Biochemist: The target is UPF0235 protein DvMF_0151 from Nitratidesulfovibrio: MGLPDSARPEWAAPAGEGQWAVLVRAVPGARKSACEGTADGRLKVRLAAPAVDNKANKALEEFVASALGMRRNRVRLVSGHTSRLKKLIVESDVEPSWGLLGTCGK

The starting nanobody, numbered sequentially along its chain, is: EVQLLESGGGEVQPGGSLRLSCAASGFTLSSSSMSWYRQAPGKQREWVSVIFRSGFTDYAESVKGRFTISRDNAKNTLYLQMSSLRAEDTAVYYCAKDKRRPGYYWGRIKYYWGQGTLVTVKP

In silico complex, binder last:
């Protein structure tokens, strides 16, 4: 059971069977990973990982999966591997509780 | 109450273009993400494209670069501009709005669908 809900966040949408697209603005090099709300139509995520190669990308997948209470293989970076502007696919037959990403890491 | 009415389908030659429209009533289009799906004869319905509430868009790989989803919020209408059409694009095209319940989600998403509009790309 997810949190009580208003409209789906502007950065999330269904993207096929059992798949949810999540648009992210990533800020690597933070002391602590945290979600910082919506910025320019994307979920802003600070990551406690350096901005090198795949470390920040893997940290993002793991942080979002953990925040949603999912196995880490349910969240995949599919676009923006070398960009702060990233797209994740969340694999879930049930719509994720997006409110958990509004406060994660706080 | 929620109603979706597709139009703009027809026959085209390969390489041709069509613009599909989906007139929406019973809700404000910009308050929801909106999708296009299609169903070819003998196949399962497949996702084609989505426009997020933010206005960002996304596409299935098979149509990326050839199709453009957009909306006109003043007319409460969703569009799919299709170009470089191929025989495999032949399908009935549906616009879709999810049936979201406040506070809770149960299993797979349910959708409001339109009646569909047929696109035939000649072989």
């Amino acid at each position: 059971m997810g949190l009580p809900d208003s409209a789906r966040p502007e950065w999330a949408a269904p993207a096929g069977e059992g798949q949810w697209a999540v648009l992210v603005r990533a800020v690597p090099g933070a002391r602590k990973s945290a979600c910082e709300g919506t910025a320019d139509g994307r979920l802003k995520v600070r990551l406690a990982a350096p901005a090198v190669d795949n470390k920040a990308n893997k940290a993002l997948e793991e942080f979002v999966a953990s925040a949603l209470g999912m196995r880490r293989n349910r969240v995949r970076l599919v676009s923006g591997h070398t960009s702060r502007l990233k797209k994740l696919i969340v694999e879930s037959d049930v719509e994720p509780s997006w409110g958990l990403l509004g406060t994660c890491g706080k | 109450e929620v109603q979706l009415l597709e139009s703009g389908g027809g026959e085209v030659q390969p390489g041709g273009s069509l613009r599909l429209s989906c007139a929406a009533s019973g809700f404000t289009l910009s308050s929801s993400s909106m999708s296009w799906y299609r169903q070819a004869p003998g196949k399962q319905r497949e996702w084609v494209s989505v426009i997020f509430r933010s206005g960002f868009t996304d596409y299935a790989e098979s149509v990326k670069g050839r199709f453009t989803i957009s909306r006109d919020n003043a007319k409460n209408t969703l569009y799919l501009q299709m170009s470089s059409l191929r025989a495999e694009d032949t399908a009935v095209y549906y616009c879709a709005k999810d049936k979201r319940r406040p506070g809770y989600y149960w299993g797979r998403i349910k959708y409001y669908w339109g009646q569909g509009t047929l696109v035939t790309v000649k072989p």

Structural biologist: Every structure and binding outcome here is computed, not measured.

Biochemist: What does D98E do? In the nanobody's CDR3, Asp98 forms a salt bridge with target Arg8.

Structural biologist: It is predicted to impair binding. Glu98 keeps the bridge and lies against Arg8, but binder Tyr104 loses target Met1, so the longer side chain may disturb the loop.

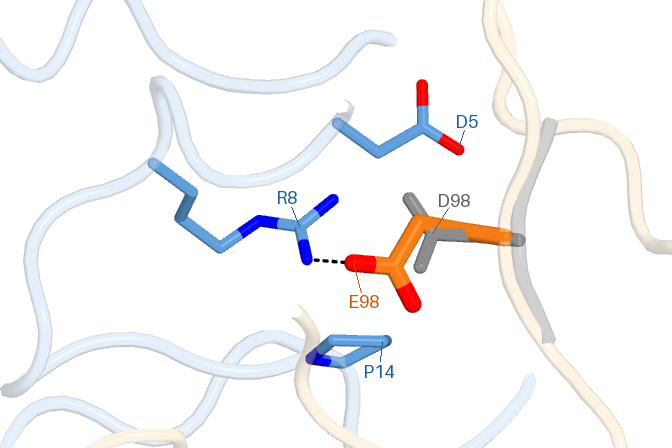
D98E near target Arg8, with the old side chain gray, the new one orange and target residues blue. Here and below, any dashes link polar atoms that lie close in one sampled model; the text counts only contacts that most of the models share.

Biochemist: Suppose D98E comes with I109V, where CDR3's Ile109 touches target Pro14 and Trp20?

Structural biologist: The pair is computed to be unfavorable. Tyr104 again loses its contact, and Val109 keeps only Trp20, probably being too short to span both.

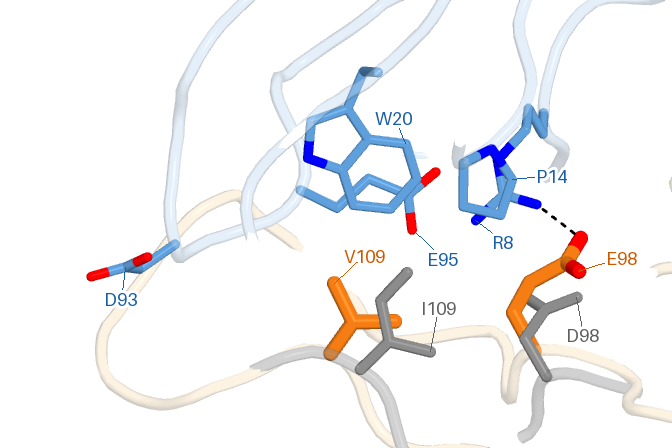
I109V and D98E with target Arg8, Pro14 and Trp20.

Biochemist: And R100V, G107F and R108Y in CDR3? Arg100 bridges target Asp5 and Glu95 beside Arg8, Gly107 grazes target residues 93–95, and Arg108 pairs with target Glu17.

Structural biologist: Together they are predicted to impair binding. Val100 touches target Asp5 and Phe107 target Val94, while Tyr108 finds no lasting partner. The new packing apparently cannot replace the salt bridges.

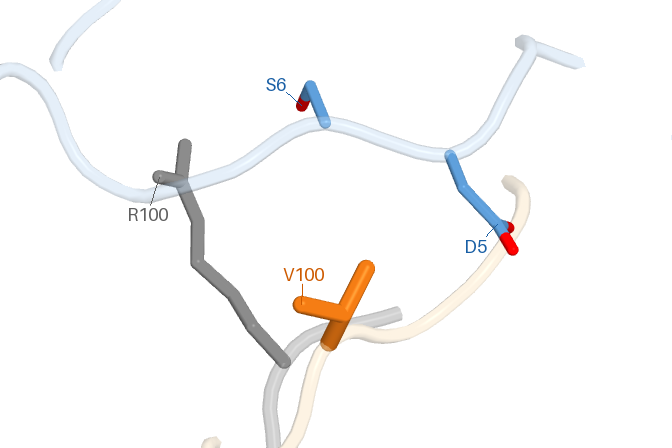
R100V near target Asp5 and Ser6, with the old binder overlaid on the new pose.

Biochemist: What about F52M with D98Y? CDR2's Phe52 rests on target Trp11, Ala12, Ala13, Ala21 and Leu23, while Asp98 holds target Arg8.

Structural biologist: This design is computed to be strongly unfavorable, and it cannot be placed reliably on the target. Removing the charge facing Arg8 is a plausible cause, though the swaps aren't separated.

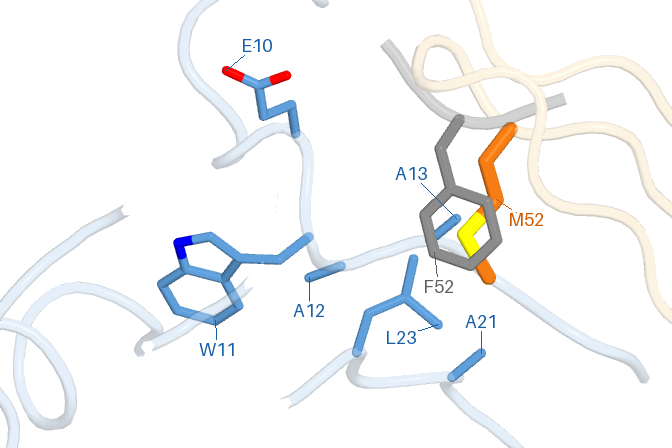
F52M with target Trp11, Ala13, Ala21 and Leu23.

Biochemist: How does G103L fare? That CDR3 glycine just brushes target Gly2, Leu3 and Asp5.

Structural biologist: It is predicted to improve binding, making this the best design so far. The pose shifts, yet Leu103 has no stable target contact and binder Tyr104 leaves target Met1. The contacts don't explain the gain; perhaps replacing glycine restricts the loop.

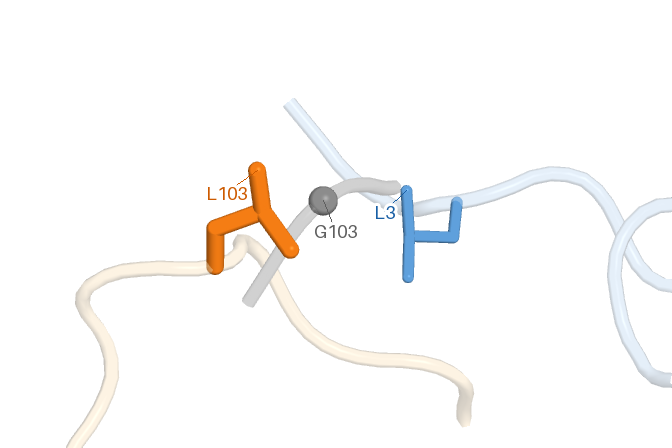
G103L near target Leu3, with the old binder overlaid on the new pose.

Biochemist: Keeping Leu103, what about S54K and I109R? CDR2's Ser54 hydrogen-bonds to the target's Glu10 backbone, and Ile109 covers target Pro14 and Trp20.

Structural biologist: They are predicted to impair binding sharply. Lys54 loses the hydrogen bond, and Arg109 gives up Pro14 and approaches target Arg8, where like charges probably repel.

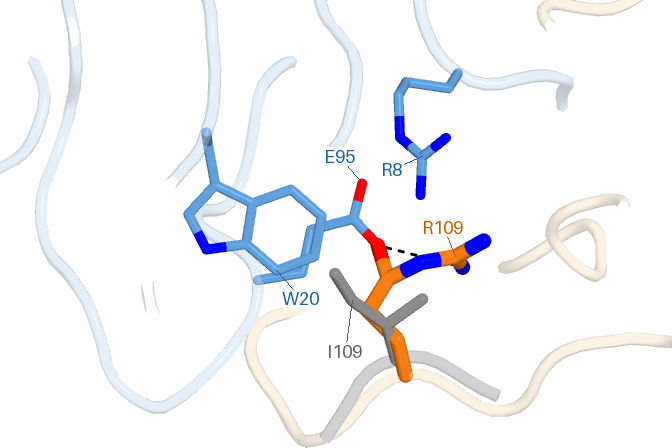
I109R with target Arg8, Trp20 and Glu95, the old binder overlaid on the new pose.

Biochemist: And S32R, at a CDR1 serine with no regular target partner?

Structural biologist: That is computed to be unfavorable. Arg32 finds no partner either, while binder Ser54 loses target Glu10 and binder Phe56 loses target Gly41, suggesting an indirect effect on CDR2.

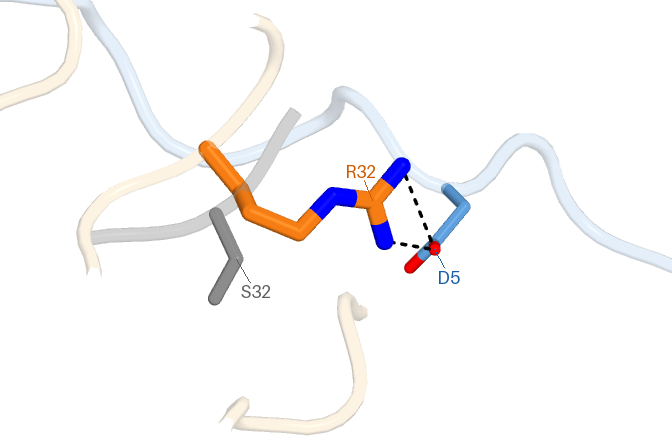
S32R with target Asp5.

Biochemist: Take S31N, R53Y and Y111R, one per CDR. Ser31 skims target Asp5 and Ser6, Arg53 hydrogen-bonds to the target's Arg8 backbone and touches Glu10, and Tyr111 grazes target Pro14.

Structural biologist: The combination is computed to be highly unfavorable. No dependable pose emerges, so blaming the loss of Arg53's hydrogen bond is only a guess.

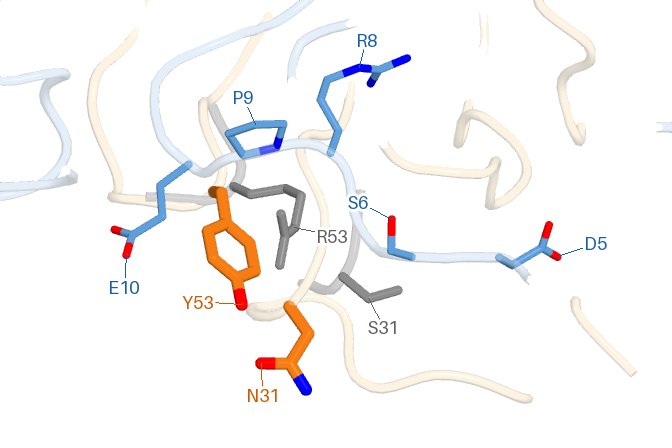
R53Y and S31N with target Asp5, Ser6, Arg8 and Glu10.

Biochemist: With Leu103 present, Asp98 both bridges and lies against target Arg8. What does D98E alone do here?

Structural biologist: Again it is predicted to impair binding. Glu98 preserves both interactions but sits near target Glu95, which may repel it.

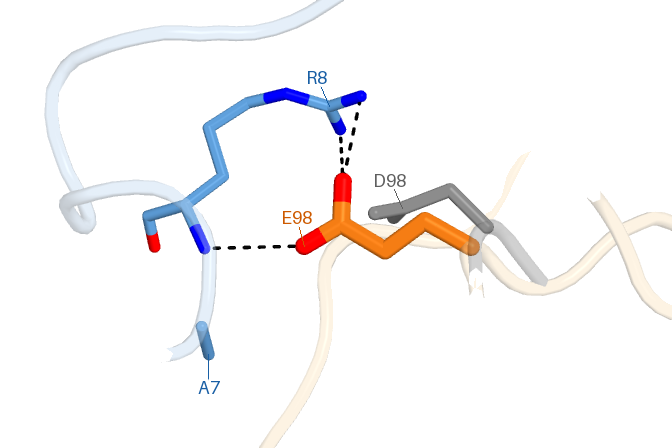
D98E beside target Ala7 and Arg8, with the old binder overlaid on the new pose.

Biochemist: What of F56R in CDR2, where the ring touches target Leu23 and Gly41?

Structural biologist: The swap is computed to be unfavorable. Arg56 keeps Leu23 and gains a salt bridge and backbone hydrogen bond with target Asp40. Losing the ring and approaching the positive target Arg42 may outweigh those gains.

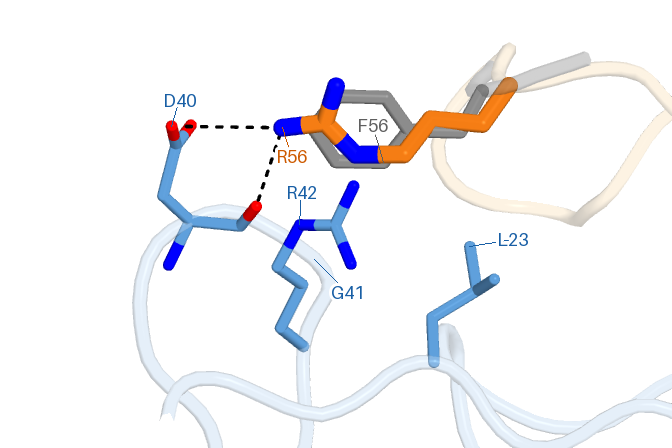
F56R among target Leu23, Asp40, Gly41 and Arg42.

Biochemist: And S31T with D98E, changing the serine skimming target Asp5 and Ser6 and the aspartate facing target Arg8?

Structural biologist: These are predicted to impair binding greatly. Glu98 retains its bridge, and Thr31 has no persistent contact. D98E alone costs less, so Thr31 seems to add harm that the contacts don't explain.

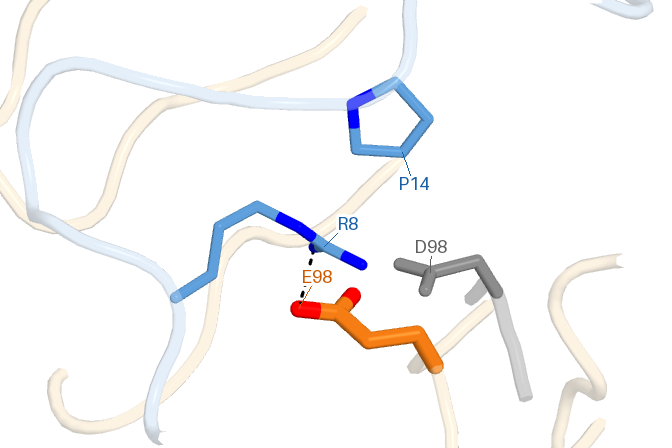
D98E with target Arg8 and Pro14.

Biochemist: How about D58F, D98E and P102G? CDR2's Asp58 bridges target Lys87, Asp98 bridges target Arg8, and CDR3's Pro102 has no settled partner.

Structural biologist: This set is computed to be favorable and becomes the best design so far. In a shifted pose, Phe58 spreads over target Ala21, Val78, Lys87, Leu88 and Ile89, and binder Thr57's backbone hydrogen-bonds to Lys87. Glu98 keeps its bridge, Gly102 stays free, and binder Ser33 and Ser54 lose their hydrogen bonds. Covering those largely nonpolar strands plausibly drives the gain, though no design isolates it.

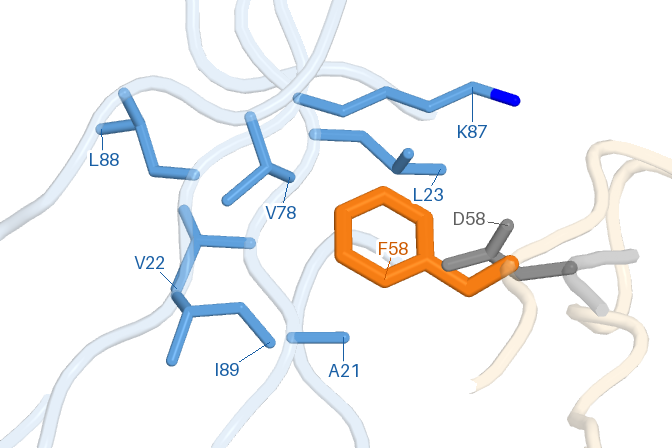
D58F with target Ala21, Val78, Lys87, Leu88 and Ile89.

Biochemist: Carrying all three forward, what do S35M and F56R do? CDR1's Ser35 hardly reaches target Pro14, and Phe56 now touches target Leu23 and Arg42.

Structural biologist: They are predicted to impair binding severely. No trustworthy pose results, so repulsion from Arg42 or crowding by Met35 remains conjecture.

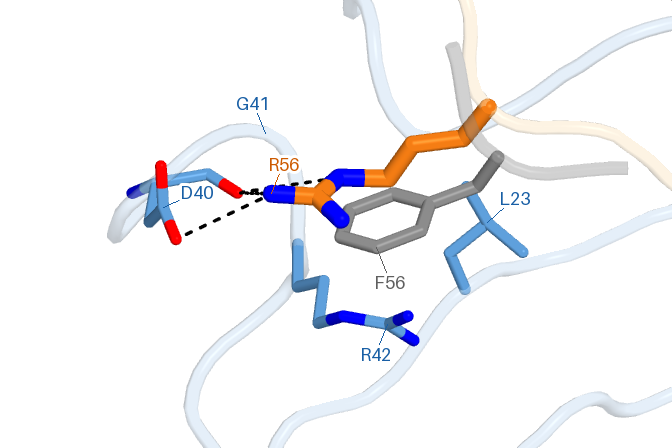
F56R with target Leu23, Asp40 and Arg42.

Biochemist: And F52M with W106T? Phe52 still covers target Trp11 through Ala13, Ala21 and Leu23, while CDR3's Trp106 makes no consistent contact.

Structural biologist: The pair is predicted to improve binding, and both swaps are kept. Met52 holds that patch except Ala21, Thr106 has no partner, and binder Phe58 loses target Leu88. Flexible methionine might fit better, or shedding tryptophan might help the loop; the contacts don't settle it.

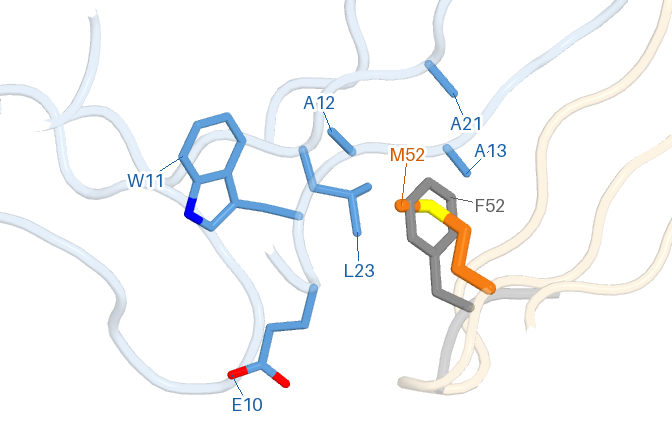
F52M beside target Trp11, Ala12, Ala13 and Leu23.

Biochemist: What if M52F returns the ring to that patch, while R108H replaces the arginine paired with target Glu17?

Structural biologist: That is computed to be unfavorable. Phe52 regains target Ala21, but His108 loses the salt bridge and binder Arg53 its hydrogen bond to target Arg8. Those polar losses may be responsible.

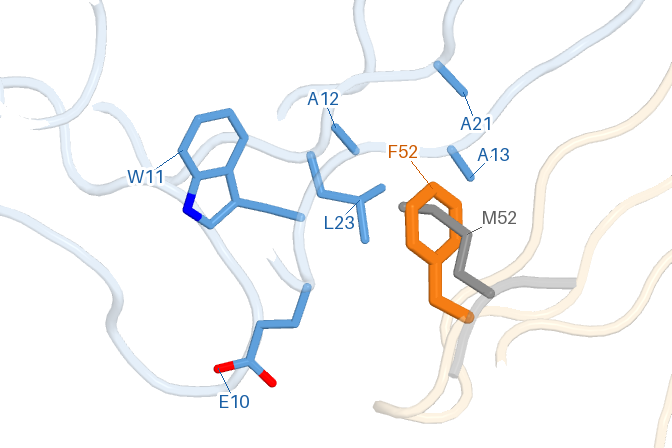
M52F with target Trp11, Ala21 and Leu23.

Biochemist: And F56Y, F58L and E98D? Phe56 touches target Leu23 and Arg42, Phe58 spans the target strands from Ala21 to Ile89, and Glu98 bridges target Arg8.

Structural biologist: The design is computed to be markedly unfavorable. The pose moves, leaving Tyr56 only Leu23 and Leu58 only target Lys87. Asp98 still bridges, but despite some new contacts elsewhere, binder Thr57's hydrogen bond and Arg108's salt bridge disappear. Leucine may be too small to replace the ring.

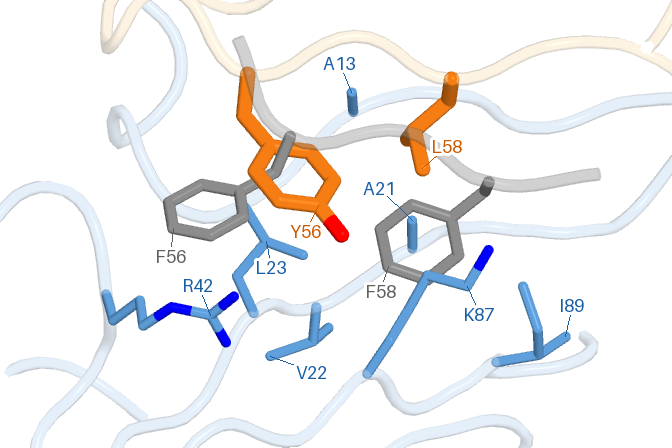
F58L and F56Y with target Leu23, Arg42, Lys87 and Ile89.

Biochemist: Which design is best overall?

Structural biologist: The one carrying F52M, D58F, D98E, P102G, G103L and W106T. Its modelled interface is confident, and it is predicted to improve binding greatly over the start: EVQLLESGGGEVQPGGSLRLSCAASGFTLSSSSMSWYRQAPGKQREWVSVIMRSGFTFYAESVKGRFTISRDNAKNTLYLQMSSLRAEDTAVYYCAKEKRRGLYYTGRIKYYWGQGTLVTVKP

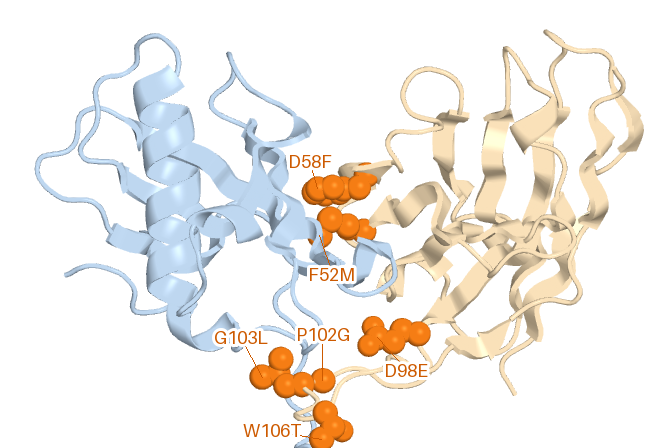
The final complex, with the target pale blue, the binder pale orange and changed side chains as orange spheres.

Biochemist: So what does this target want from a binder?

Structural biologist: The predictions favor a nonpolar CDR2 face against the target's strands: Met52 over target Trp11 to Ala13, Phe56 on target Leu23 and Arg42, and Phe58 across target Ala21, Val78, Lys87 and Ile89. CDR3's Ile109 adds packing on target Pro14 and Trp20.

Around these, they favor hydrogen bonds from binder Arg53 and Thr57, Arg108 opposite target Glu17, and an acid at 98 opposite target Arg8. Aspartate wins there in isolated comparisons, although glutamate accompanies a favorable combination. Only Leu103 is shown to help by itself.

Designs tend to fare worse when they strip CDR3's salt bridges, shrink the side chains of Phe58 or Ile109, or bring new positive charge near target Arg8 or Arg42.